# Editing a helical minibinder against a Tox-GHH domain protein

The target is a Tox-GHH domain-containing protein from Bacillota, and its sequence here may cover only one domain. The binding site combines a loop near the N-terminus with two helices farther along the chain.

Target sequence: MSKPRSGLFHGTIGDRAITSAEQIIAARTAGLDLHEHPITQKELSSKRMKQLSAKVVARTATKAEYQAIMWNKRFRTRRDTGINEFWKQERYRIITGQQTTRSWSPQQIADILNKHRPKFKGKTMAGHHAYSASRYPHLANRAEVIFPVTHTEHYKGWHGGNYRRSLPGRRIRSIIEF

Starting minibinder, 73 residues: SLEEMLEAAERTERALERTIRAYQAFHPKSMARPKSKKEEKIQEQAIKDLTNLWEMAAKASKLISMLEKAIAQ

Effects on binding are predictions made by evaluating computed structures, and neither the structures nor the effects have been measured. Every edit is made to the binder, and each design is compared with the current lead, initially the starting sequence.

## E13S and W54L

Binder E13 forms a salt bridge with target R5 and touches F9, while binder W54 spans target L8, F9, I13, P106, I109, A110 and L113. Together, E13S and W54L are predicted to be unfavorable.

S13 has no stable partner, L54 reaches only I109 and L113, and binder E17 loses its hydrogen bond to the target's L8 backbone. Lost charge pairing and reduced hydrophobic coverage may both contribute.

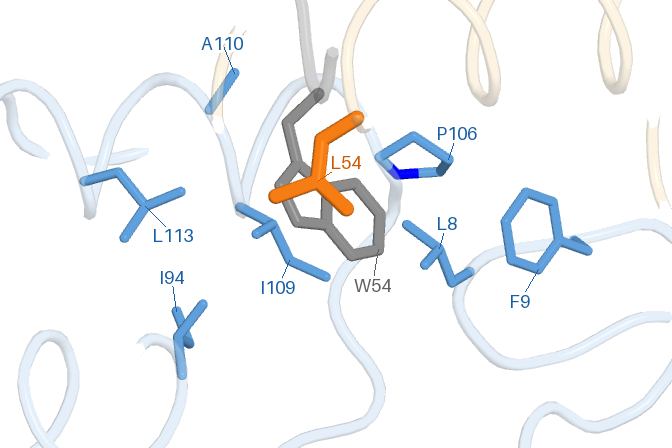
W54L near target F9, I109 and L113, with the old side chain in gray, the new one in orange and target residues in blue. Throughout, dashed lines are the polar contacts of just the one model drawn; some don't hold up in repeat predictions, and the text doesn't count them.

## E10N and L50D

Binder E10 has no lasting target contact, whereas L50 rests against target I95. After E10N and L50D, the predicted affinity is lower.

N10 remains unengaged and D50 only grazes I95 and L113. Binder E17 also loses target G7, and W54 loses L8. A carboxylate probably suits this nonpolar patch poorly, although its effect is not isolated.

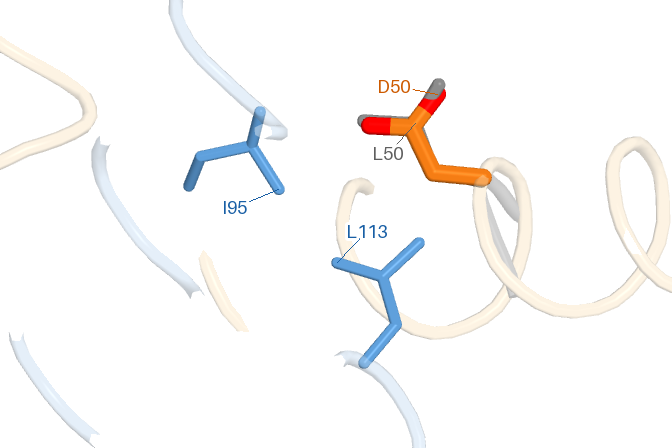
L50D beside target I95 and L113.

## E17V and A57R

Binder E17 lies against target G7 and L8, hydrogen-bonding to the latter's backbone, and A57 touches target F9. In the model, the E17V and A57R mutant looks like a wash.

The binder shifts: V17 disengages, R57 meets target P106, and W54 loses L8. The new contact may offset the losses. Neither edit is kept.

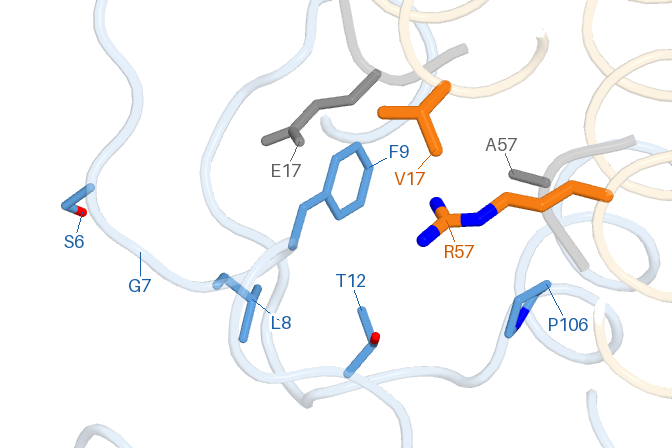
E17V and A57R with target G7, L8, F9 and P106.

## T51F and W54I

Binder T51 contacts target L113, part of the surface covered by W54. The computed effect of T51F with W54I is unfavorable.

No reliable binding arrangement emerges, so new contacts cannot be assigned. Added bulk at 51 or the missing aromatic ring at 54 could be responsible.

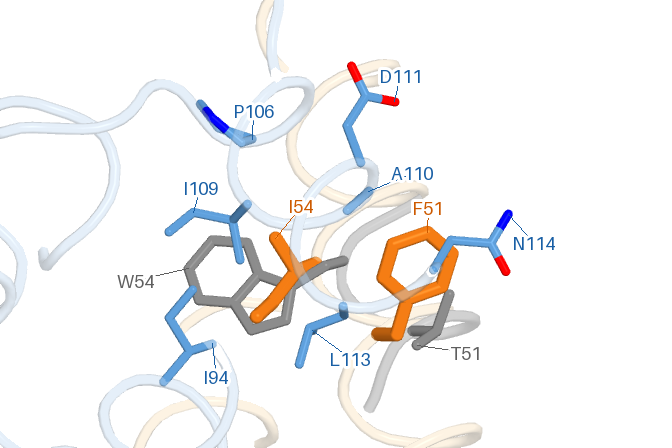
T51F and W54I laid onto the earlier design's pose, near target I109, A110, L113 and N114.

## E13D

This edit shortens the acidic side chain that pairs with target R5 and touches F9. After E13D, the expected affinity is about the same.

D13 retains F9, but the salt bridge disappears, as does binder E17's hydrogen bond to L8. Neither polar interaction therefore seems essential. The current lead keeps E13.

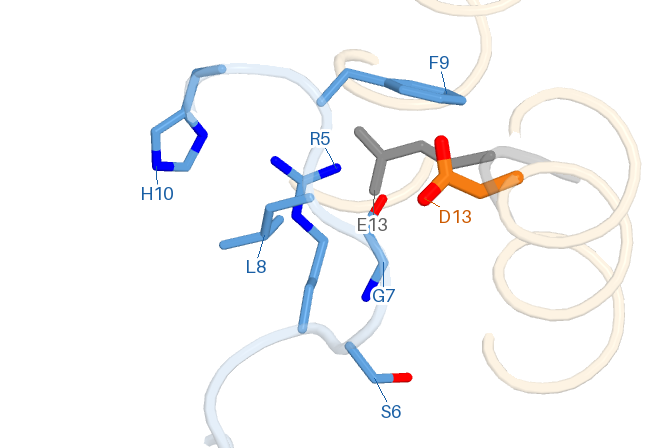
E13D beside target R5, L8 and F9.

## R21L and A58Q

Binder R21 skims target G7 and L8, while A58 sits against target P106 and Q107. The R21L and A58Q mutant looks like a large step backward in predicted binding.

The binder cannot be placed with confidence. Glutamine may crowd a space suited to alanine's methyl group, though the loss of arginine could also matter.

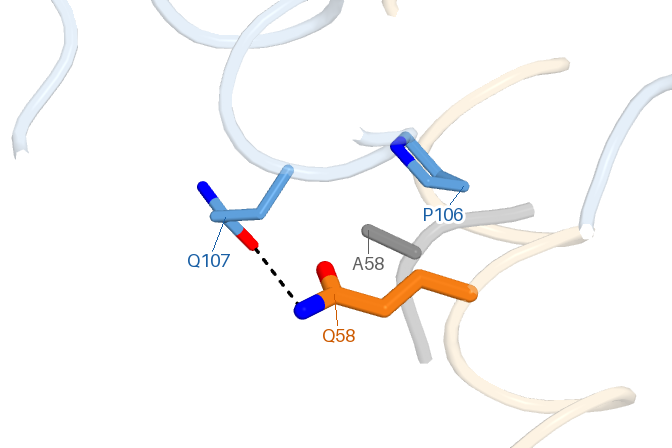
A58Q next to target P106 and Q107.

## R21K and A58L

R21K preserves the positive charge near target G7 and L8, and A58L enlarges the side chain facing P106 and Q107. The prediction for this pair is unfavorable.

The bound geometry is again uncertain. Both polar and nonpolar replacements at 58 accompany a decline, suggesting a size limit, but position 21 changes in each case.

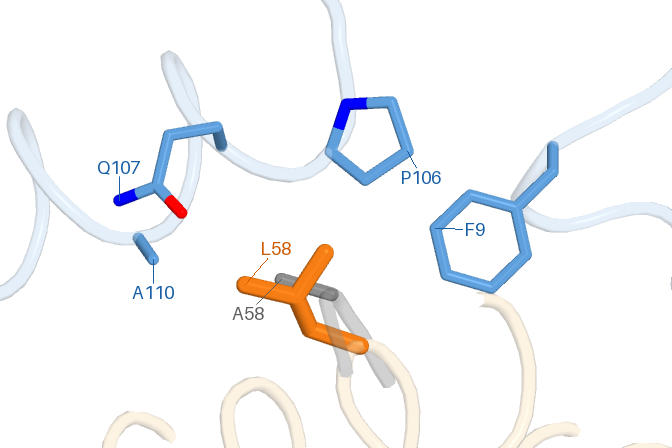
A58L among target F9, P106, Q107 and A110.

## T51N

Asparagine replaces the threonine that leans on target L113. After T51N, the modelled affinity is lower.

There is no dependable structure to explain the result. Threonine's methyl group plausibly suits the neighboring leucine better than a polar amide does.

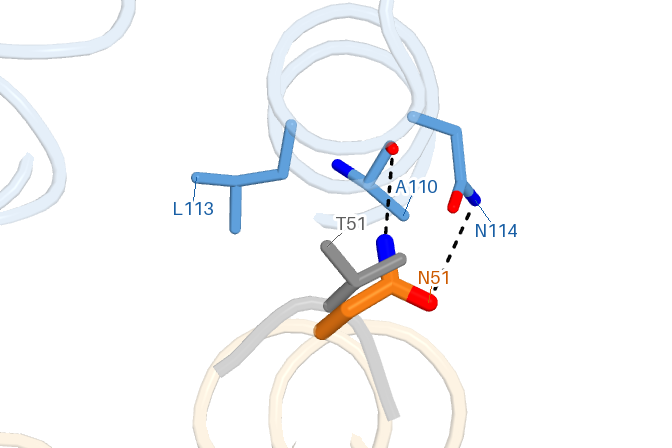
T51N near target A110, L113 and N114.

## Q24I and W54I

Binder Q24 hydrogen-bonds to the backbone of target I94 and touches G97, while W54 bridges the target's loop and a helix. By prediction, the Q24I and W54I mutant is a major step backward.

Its placement is unresolved. Isoleucine offers neither glutamine's side-chain hydrogen bond nor tryptophan's broad face, so the pair may remove two anchors at once.

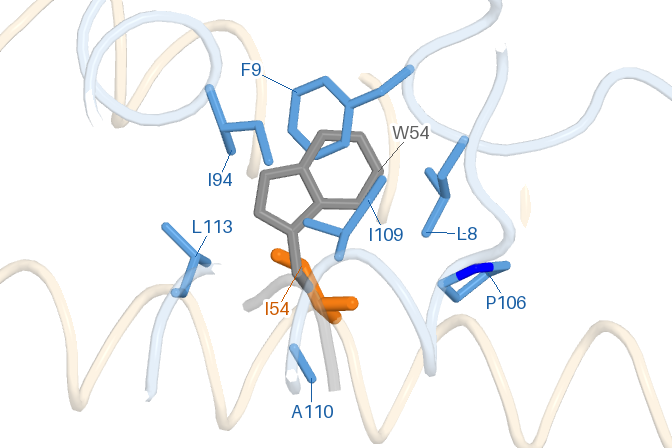
W54I with target L8, F9, P106, I109 and L113.

## H27L

Binder H27, on the first helix, makes no persistent contact with the target. H27L is predicted to be favorable.

L27 lightly brushes target I95. A nonpolar side chain may extend the hydrophobic interface, although so faint a contact hardly explains the gain. This design becomes the current lead.

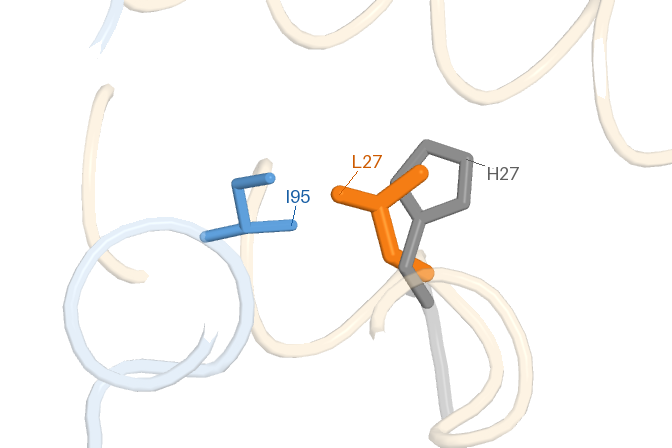
H27L beside target I95.

## E17K

In the current lead, binder E17 hydrogen-bonds to target S6 and lies along S6, G7 and L8. After E17K, the computed affinity is essentially unchanged.

The binder repositions, and K17 finds no steady partner. As with E17V, these loop contacts appear dispensable. The edit is not carried forward.

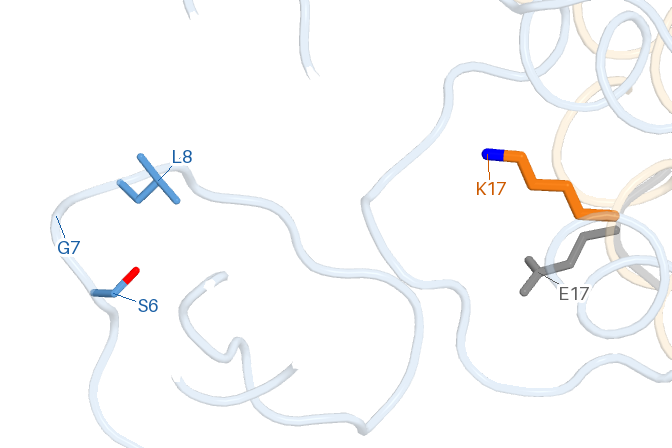
E17K near target S6, G7 and L8.

## Q24A and A58L

Binder Q24 still engages the target's I94 backbone and G97, and A58 still meets P106 and Q107. The Q24A and A58L mutant looks like a large setback in the model.

No trustworthy complex is obtained. A missing hydrogen bond at 24 and crowding at 58 would both fit the earlier designs, but their contributions cannot be separated.

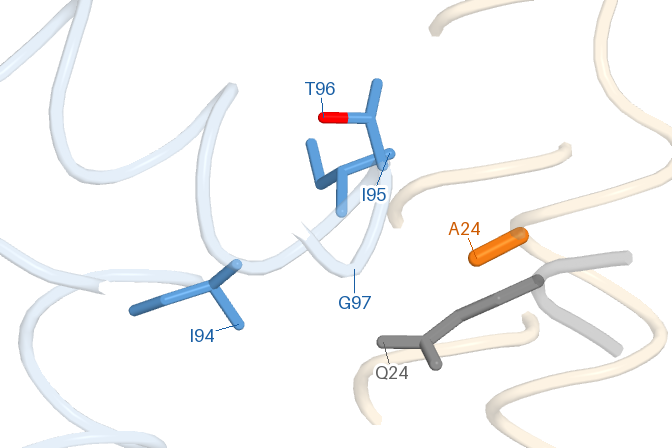
Q24A with target I94, I95, T96 and G97.

## A32K and W54Y

Binder A32 just reaches target Y92 and T96, while W54 covers target L8, F9, P106, I109, A110 and L113. The expected effect of A32K with W54Y is favorable.

K32 grazes target Y92 and Q98, and Y54 keeps all of tryptophan's partners except F9. Tyrosine seems to preserve the broad coverage that leucine lacks, though either edit could supply the gain. Both join H27L in the current lead.

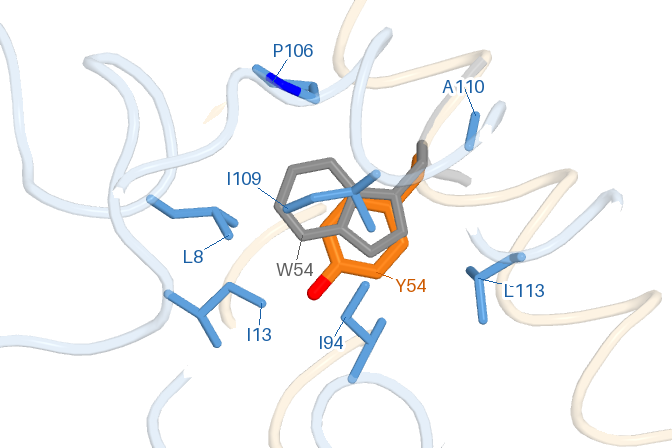
W54Y among target L8, P106, I109, A110 and L113.

## P28A and S61Q

Binder P28 has no consistent target partner, and S61 now makes only marginal contact with target R5. After P28A and S61Q, the predicted affinity is higher.

A28 settles against target T96, and Q61 against P106. Binder M31 also gains target Y92 and I95, while binder L50 gains L113. Removing proline may let the first helix sit closer, and glutamine reaches farther than serine. Neither effect is isolated, and both edits enter the current lead.

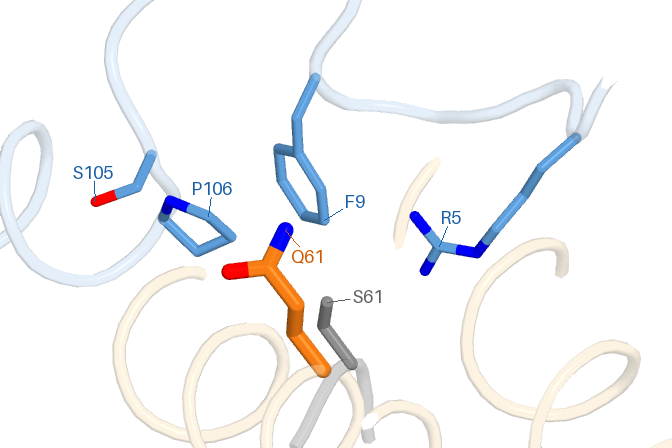
S61Q near target R5, F9, S105 and P106.

## L50V and T51I

Binder L50 now contacts target I95 and L113, with T51 also against L113. The L50V and T51I mutant looks like a step backward in computed binding.

V50 loses I95 and scarcely reaches L113, whereas I51 retains L113. The salt bridge from binder E13 to target R5 also disappears. Valine is probably too short here, although T51I may contribute. Neither edit is kept.

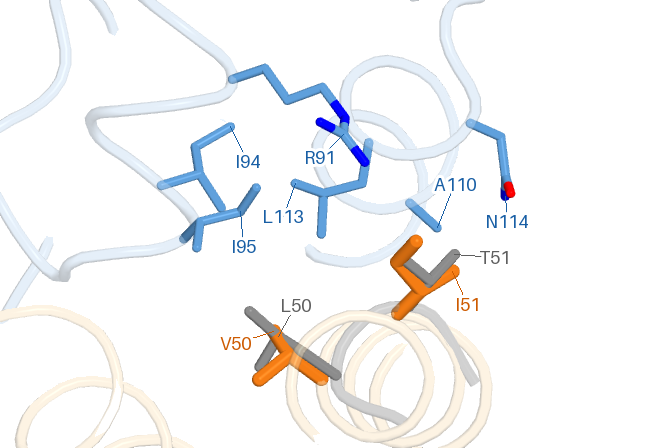
L50V and T51I with target I94, I95, L113 and N114.

## H27L, P28A, A32K, W54Y and S61Q together

The best design carries these five edits. It has a confidently modelled interface and is predicted to bind far better than the starting minibinder.

Final sequence: SLEEMLEAAERTERALERTIRAYQAFLAKSMKRPKSKKEEKIQEQAIKDLTNLYEMAAKAQKLISMLEKAIAQ

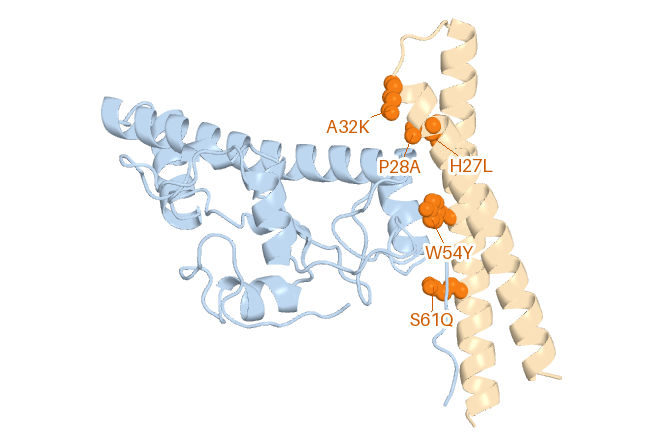
The final complex, with the target in pale blue, the binder in pale orange and side chains that differ from the start as orange spheres.

The predictions favor a largely nonpolar binder surface across the target's two helices. On the binder's first helix, L27, A28 and M31 cover target Y92, I95 and T96, while Q24 supplies an amide for the I94 backbone. On the second, I47, L50 and T51 cover target I95 and L113, and E55 hydrogen-bonds to N114. An aromatic residue at 54 spans target F9, P106, I109, A110 and L113, with binder A57, A58 and Q61 gathered around P106. Polar contacts from binder positions 13 and 17 to the target's loop appear more negotiable.

The same predictions argue against asparagine at 51 and, less certainly because the edits come in pairs, against short or charged residues at 50, aliphatic residues at 54, added bulk at 58 and loss of glutamine at 24.